Side-chain replacements in a minibinder against a YxiE-like universal stress protein

The binder covered a surface formed by a largely nonpolar loop, one face of a helix and a polar strand on its target, a YxiE-like universal stress protein from Neoheterodontei.

Target sequence: MAKEGQRRILIAIDGSESAEYAFDWYIHNMKQPNDYVYGITVPEYSFAGITVGPMADPQALQDEFMSQHKVVEKLCADYTAKLRSAGVKGQVDEYSGNKPGETIVEQAEKLNADHVIMGTRGLTGMKKFFLGSVSNYVVQNCGVPVSVIPKKEQK

Starting binder, 66 residues: SKKKKYAVVPVVLYKNGEPTVEVIYIEKSKLKKSLKELQKKKKEIEKKYPEVKNVFIIPVGEVEKN

Co-folded model of the target and the binder:
């Protein structure tokens, strides 16, 4: 948890190359010694690939959830290691919510974030000036500065 | 047909790093209201019990039951 006087940075993380680029951008261009980073991920768990019959099998659903959750746990652990390798204080946590953008805005307020950092999300063959729906929502609704970091394409 | 359609709604409750899954069947006609009530209970549980880190409500699909 951040201490009084620390600059509180919220970084949205989703396992994409776009989110990783934005995180690395913060590390190389923005970080300060008194920073505390809240890395947050809002995973969208889905059972869409599982056919449910008239009676759902709770064990099969639990196994599928755990399979997806292990990916999220690894994501959080990997980013926690990135923070520590960069000498940045912080924590990386999973948050549950139906809508990632709303959850990010809610957590920015609850955690008293001073700045929110996000990558862009786009279509395959991404246009770097095009904002994804999550980053667009956060930019429009967040009460603190938001930096949306486009990933540079190789020419 | 006397069969009714139900949404299949797994609810995952995390306690001390161990998840449990409870499957709830919600009649389709009541789904919107029941999901709102579940979201309210989720927030209440997360606030009241610090050891419950996350509650996930994950609607899957529909089934027919007699």
């Amino acid at each position: 948890m951040a201490k009084e006087g620390q600059r509180r940075i919220l970084i949205a993380i989703d396992g994409s190359e776009s989110a990783e680029y934005a995180f690395d951008w913060y590390i190389h261009n923005m970080k300060q010694p008194n920073d505390y980073v809240y890395g947050i991920t809002v995973p969208e768990y889905s059972f869409a690939g599982i056919t449910v019959g008239p009676m759902a099998d709770p064990q099969a659903l639990q196994d599928e959830f755990m399979s997806q959750h292990k990916v999220v746990e690894k994501l959080c652990a990997d980013y926690t290691a990135k923070l520590r390798s960069a000498g940045v204080k912080g924590q990386v946590d999973e948050y549950s919510g139906n809508k990632p953008g709303e959850t990010i805005v809610e957590q920015a307020e609850k955690l008293n974030a001073d700045h929110v950092i996000m990558g862009t999300r786009g279509l395959t063959g991404m246009k770097k000036f095009f904002l994804g729906s999550v980053s667009n929502y956060v930019v429009q609704n967040c009460g603190v500065p938001v930096s949306v970091i486009p990933k540079k394409e190789q020419k | 047909s006397k069969k009714k359609k139900y949404a299949v709604v797994p609810v995952v409750l995390y306690k001390n790093g161990e998840p449990t899954v409870e499957v709830i069947y919600i009649e389709k006609s009541k789904l919107k209201k029941s999901l709102k009530e579940l979201q309210k209970k989720k927030k209440e549980i997360e606030k009241k019990y610090p050891e419950v880190k996350n509650v996930f409500i994950i609607p899957v699909g529909e089934v027919e039951k007699n």

The target's loop presented Tyr45, Phe47 and Val52, its helix Leu61, Phe65 and Met66, and its strand Asp93 to Ser96. All structures and binding outcomes were predicted from modeled complexes, and none was measured. Each mutant was built on the incumbent, the best design up to that point, and compared with it.

1. With Tyr25 to Ile, Lys42 to Leu and Ile57 to Tyr in place, predicted binding fell. Tyr25 had hydrogen-bonded to the backbone of target Ala56 and Lys42 to target Ser96, while Ile57 had only grazed target Asn98. The mutant could not be placed reliably, and no single replacement could be blamed.

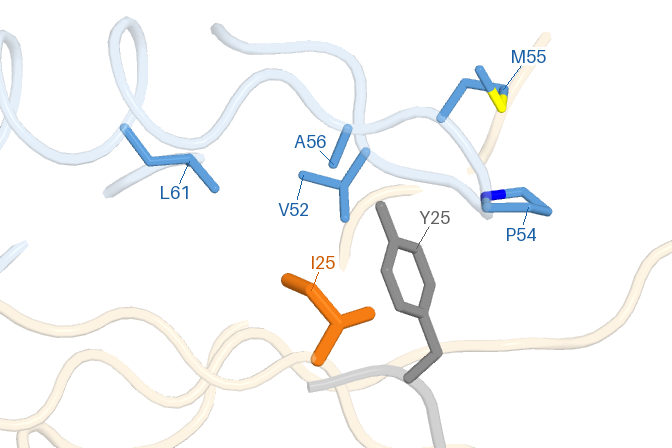
Tyr25 to Ile, with the old side chain gray, the new one orange, and target residues including Val52, Pro54 and Ala56 blue. The close-ups each come from a single predicted structure, whose polar contacts are dashed; only those that persist from model to model count as bonds in the text.

2. Our model suggested that Val55 to Thr, Ile58 to Asn and Glu62 to Met, all in the binder's third strand, hindered recognition of the target. No dependable complex emerged. Ile58 had rested on target Tyr45 and Phe47, where a polar amide was plausibly a poor fit, although its effect was not isolated.

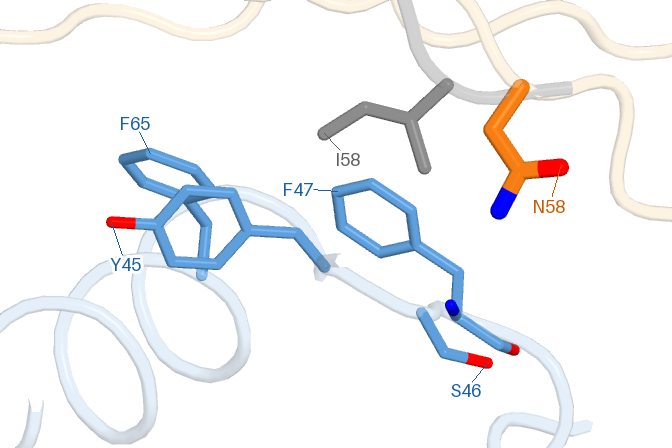
Ile58 to Asn beside target Tyr45, Phe47 and Phe65.

3. The predicted grip of the Ile58 to Val mutant on the target loosened. Valine kept the branching and nonpolar character but was one carbon smaller, and the binding geometry became uncertain. Isoleucine's extra reach toward target Tyr45 and Phe47 apparently mattered.

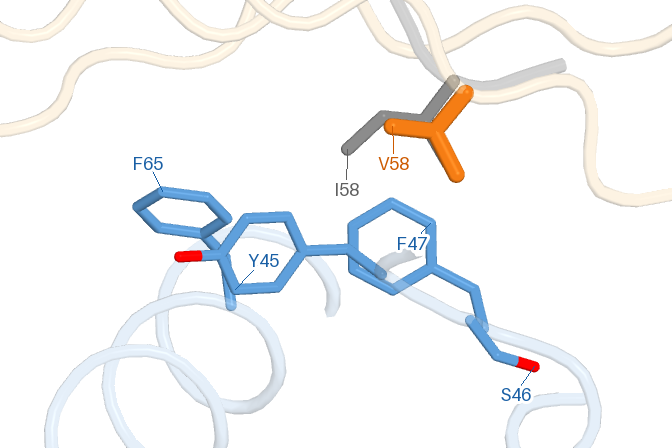
Ile58 to Val near target Tyr45, Ser46 and Phe47.

4. Tyr25 to Leu vs. the incumbent: weaker, as computed. Leucine at this second-strand position had no hydroxyl to offer the backbone of target Ala56. Without a trustworthy complex, it was unclear whether the lost bond or leucine's shape was responsible.

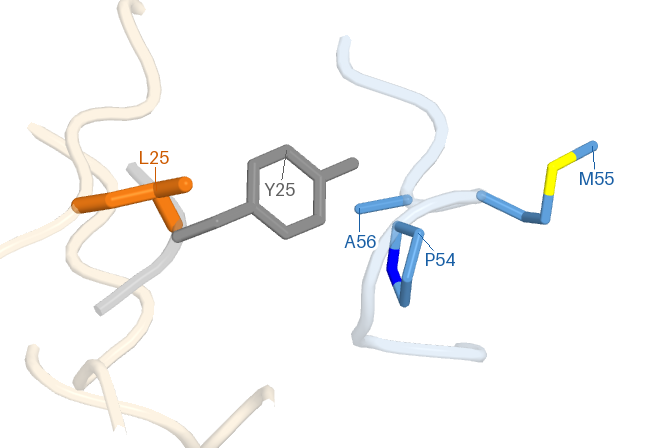
Tyr25 to Leu beside target Pro54, Met55 and Ala56.

5. Asn54 to Ser — predicted call: far better, and the mutant became the incumbent. Asn54, in the third strand, had packed and hydrogen-bonded against target Ser96, which serine scarcely reached, so the local contacts did not explain the gain. In the first strand, however, Val9 and Val11 took over target Phe47 and Phe65 from Pro10 and Val12. That reseating may have mattered more than the serine's own contacts.

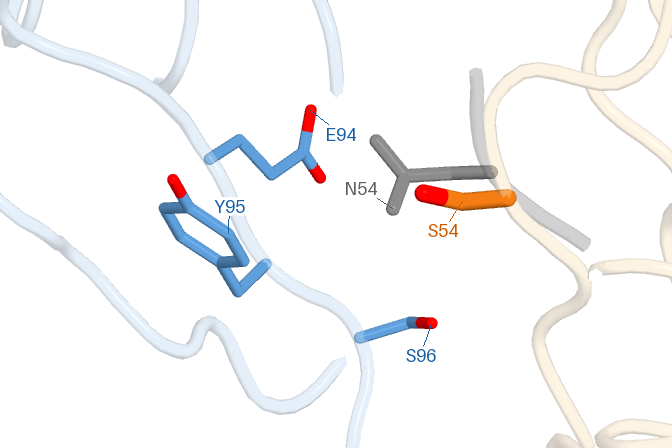
Asn54 to Ser alongside target Glu94, Tyr95 and Ser96.

6. With Lys42 to Asn in place, modeled binding fell. Lysine had reached from the binder's helix to touch and hydrogen-bond with target Ser96. Asparagine, probably too short, made no lasting contact, and binder Glu46 also lost its bond to that serine. New contacts with target Pro54 and Pro58 did not compensate.

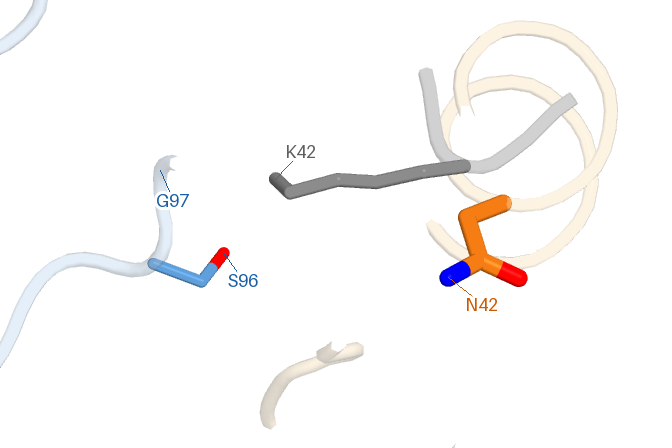
Lys42 to Asn near target Ser96 and Gly97.

7. Our model suggested that Val9 to Ile, Val11 to Ile and Gln39 to Leu greatly hindered recognition. Val9 had lain against target Phe47 and Leu61, Val11 against target Phe65, and Gln39 against target Asn98. None of the new residues held a stable contact. The first strand may have lacked room for larger side chains, but the three effects could not be separated.

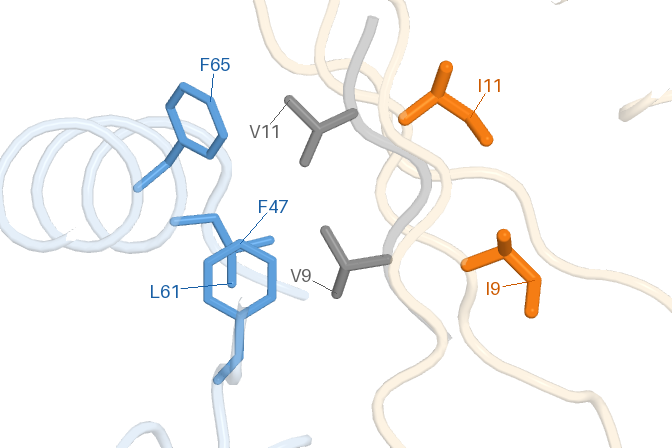
Val9 to Ile and Val11 to Ile with target Phe47, Leu61 and Phe65.

8. The computed grip of the Phe56 to Tyr mutant tightened, and the replacement was carried forward. This third-strand ring stayed against target Tyr45, Phe65 and Ser96, added Pro43, and now hydrogen-bonded to target Glu94, which binder Lys53 also came to touch. Tyrosine seemed to suit a boundary between aromatic and polar surfaces, keeping the ring while offering the acid a hydroxyl.

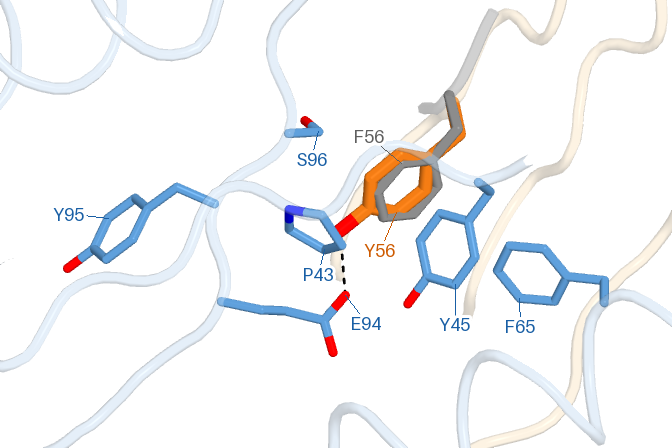
Phe56 to Tyr among target Pro43, Tyr45, Phe65 and Glu94.

9. Ala7 to Glu, Pro19 to Ile and Gln39 to Met vs. the incumbent: about equivalent in prediction, so none was kept. Glu7 lost alanine's contact with target Val52, while Ile19 covered target Gln62, Phe65 and Met66 as the loop proline had. Met39 traded a hydrogen bond to target Asn98 for packing. The effects were either small or offsetting.

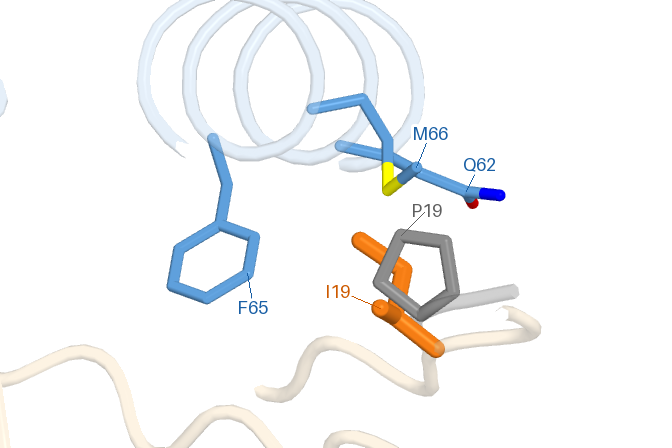
Pro19 to Ile beside target Gln62, Phe65 and Met66.

10. Ala7 to Phe — predicted call: far worse. Alanine had sat against target Val52, but the ring found no stable partner. Val9 and Val11 left target Phe47, Leu61 and Phe65, and binder Val8 and Pro10 made contacts instead. The added bulk appeared to push the first strand back toward its starting arrangement.

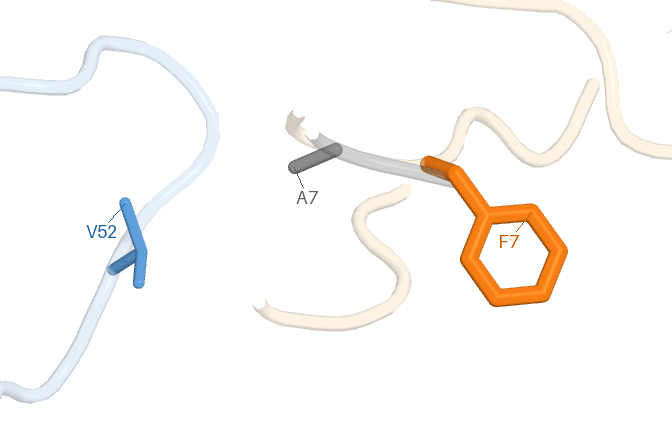
Ala7 to Phe near target Val52.

11. With Glu46 to Lys in place, expected binding fell. Both this helix position and binder Lys42 lost their hydrogen bonds to target Ser96. The two lay about a turn apart, so the glutamate may have steadied Lys42, whereas a second positive charge would have repelled it.

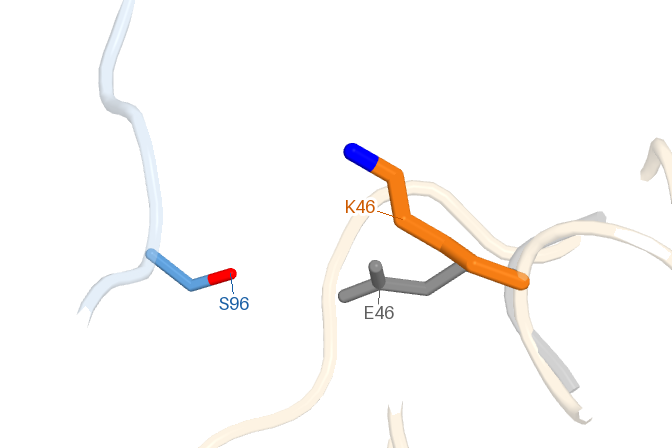
Glu46 to Lys near target Ser96.

12. Our model suggested that Gly17 to Ser, Tyr25 to Ile and Ser54 to Asn enhanced recognition, and all three entered the incumbent. Ser17 gave up a faint contact with target Met66, and Ile25 leaned on target Gly53 where tyrosine had hydrogen-bonded. The restored Asn54 touched target Ser96 and now bonded to the backbone of target Glu94. Binder Leu13 and Val23 gained target Phe65 and Val52, respectively, while some other packing lapsed. Credit could not be assigned, but the return of asparagine suggested that the preference at position 54 depended on its surroundings.

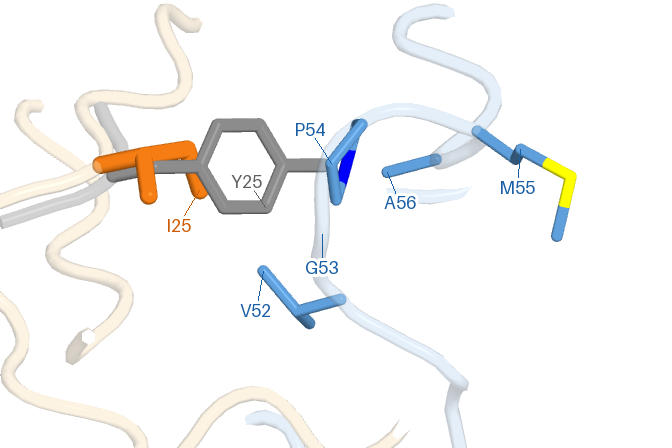
Tyr25 to Ile along target Val52 through Ala56.

13. The modeled grip of the mutant carrying Glu18 to Asn, Glu46 to Gln and Lys53 to Asn loosened sharply. Glu18 had touched target Met66, Glu46 had bonded to target Ser96, and Lys53 had formed a salt bridge with target Asp93. Neutral asparagine could not keep that bridge, one possible cause, but the complex was too uncertain to interpret.

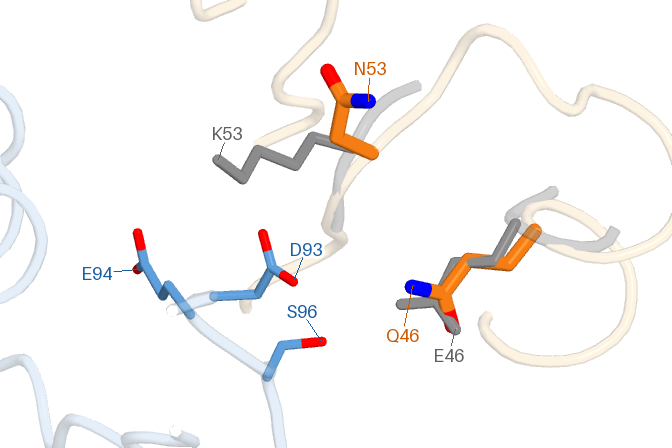
Lys53 to Asn and Glu46 to Gln with target Asp93, Glu94 and Ser96.

14. Ile25 to Tyr vs. the incumbent: roughly equivalent, as computed, and isoleucine stayed. Tyrosine hydrogen-bonded to the backbone of target Gly53, Pro54 and Ala56, but binder Ala7 and Val23 came away from target Val52. The added bonds may have been balanced by the lost packing.

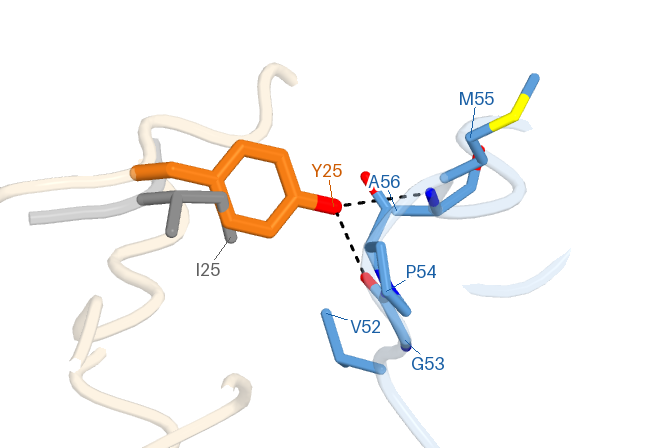
Ile25 to Tyr beside target Val52, Gly53, Pro54 and Ala56.

15. Leu13 to Gln, Gln39 to Val and Tyr56 to Arg — predicted call: far worse. The model found no convincing placement. Leu13 had covered target Phe65 and His69, Gln39 had bonded to target Asn98, and Tyr56 had linked the target's aromatic patch to its Glu94. Polar or charged groups against target Phe65 were a likely cost, though none was tested alone.

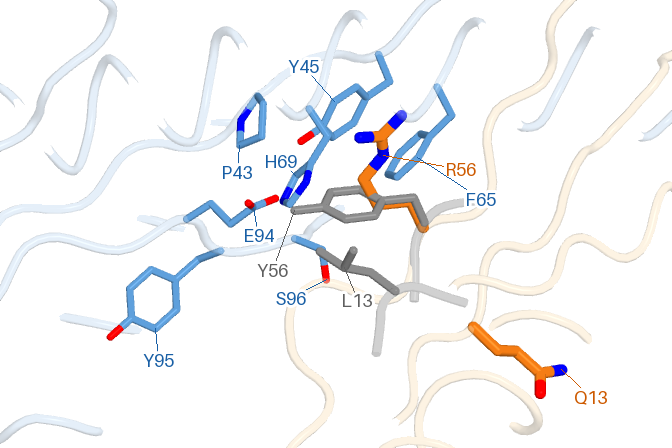
Tyr56 to Arg and Leu13 to Gln, laid onto the earlier design's pose, with target Tyr45, Phe65, His69 and Glu94.

16. With Ile58 to Phe in place, predicted binding fell steeply. The ring kept target Tyr45 and Phe47 and reached Phe65, and binder Glu64 gained contacts on the target's loop. However, binder Leu13, Val23 and Glu46 lost target Phe65, Val52 and Ser96, respectively. An oversized side chain here seemed to unsettle the wider interface.

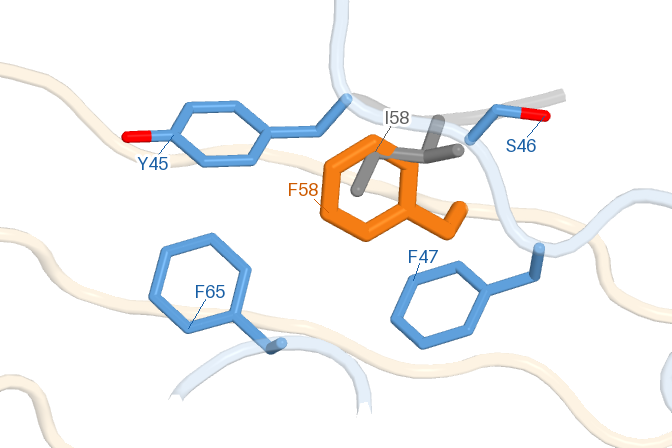
Ile58 to Phe among target Tyr45, Phe47 and Phe65.

17. Our model suggested that Ile58 to Met hindered recognition. Methionine still met target Tyr45 and Phe47, but binder Val23 lost target Val52. A flexible, unbranched chain probably filled the site less snugly than isoleucine.

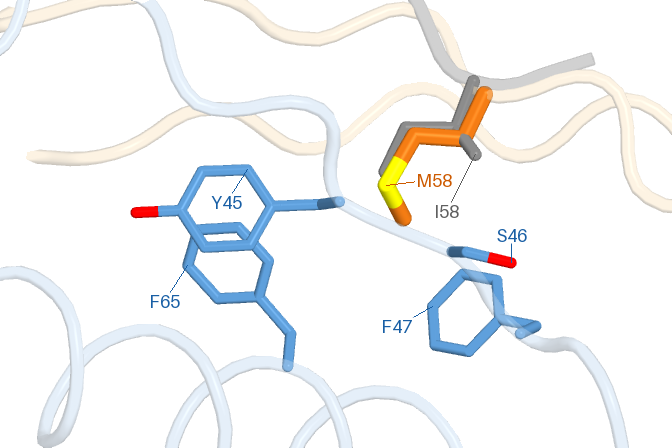
Ile58 to Met beside target Tyr45, Phe47 and Phe65.

18. The predicted grip of the mutant carrying Gln39 to Glu, Tyr56 to His and Ile58 to Val loosened greatly, and its position on the target was unresolved. Both residues facing target Tyr45 had shrunk, and the partner of target Asn98 had gained a charge. Val58 had been unfavorable alone in an earlier design, but its share here was unknown.

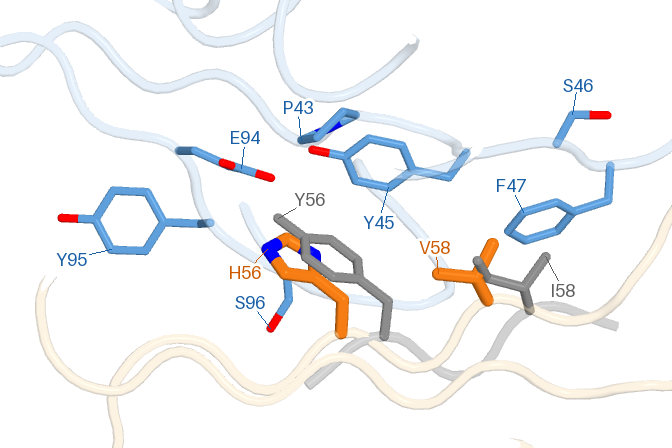
Tyr56 to His and Ile58 to Val with target Tyr45, Phe47 and Glu94.

The best design overall was mutant 12, predicted to bind far better than the start and with a confidently modeled interface. It retained Gly17 to Ser, Tyr25 to Ile and Phe56 to Tyr, position 54 having returned to asparagine.

Final binder: SKKKKYAVVPVVLYKNSEPTVEVIIIEKSKLKKSLKELQKKKKEIEKKYPEVKNVYIIPVGEVEKN

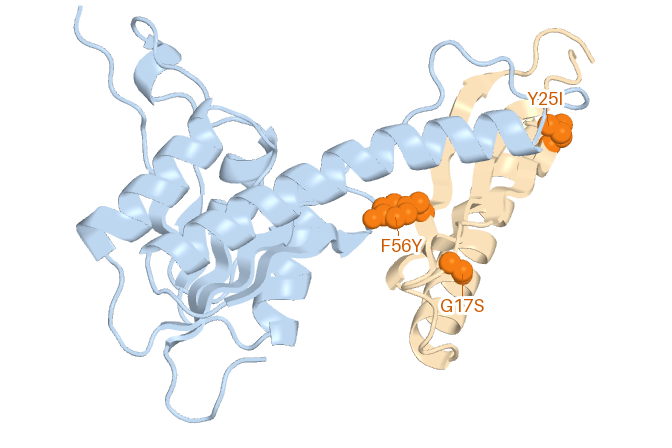
The whole final complex, with the target pale blue, the binder pale orange and the side chains that differ from the start as orange spheres.

The predictions favored closely fitted nonpolar cover over target Tyr45, Phe47, Val52 and Phe65. Binder position 58 did best with isoleucine, ahead of smaller valine, flexible methionine and bulky phenylalanine. Position 56 favored tyrosine, with a ring for the aromatic patch and a hydroxyl for target Glu94. Small Ala7, followed by Val9, Val11 and Leu13, completed the cover from the first strand.

Along the target's polar strand, the predictions favored Lys42 and Glu46 together on target Ser96, and the best design also paired Lys53 with target Asp93. Position 25 accepted isoleucine or tyrosine, and position 54 appeared to depend on context. The models argued against bulk at positions 7 and 58, shortening Lys42 and reversing the charge of Glu46. Less directly, they disfavored replacing the rings and nonpolar chains over the aromatic patch with strongly polar side chains.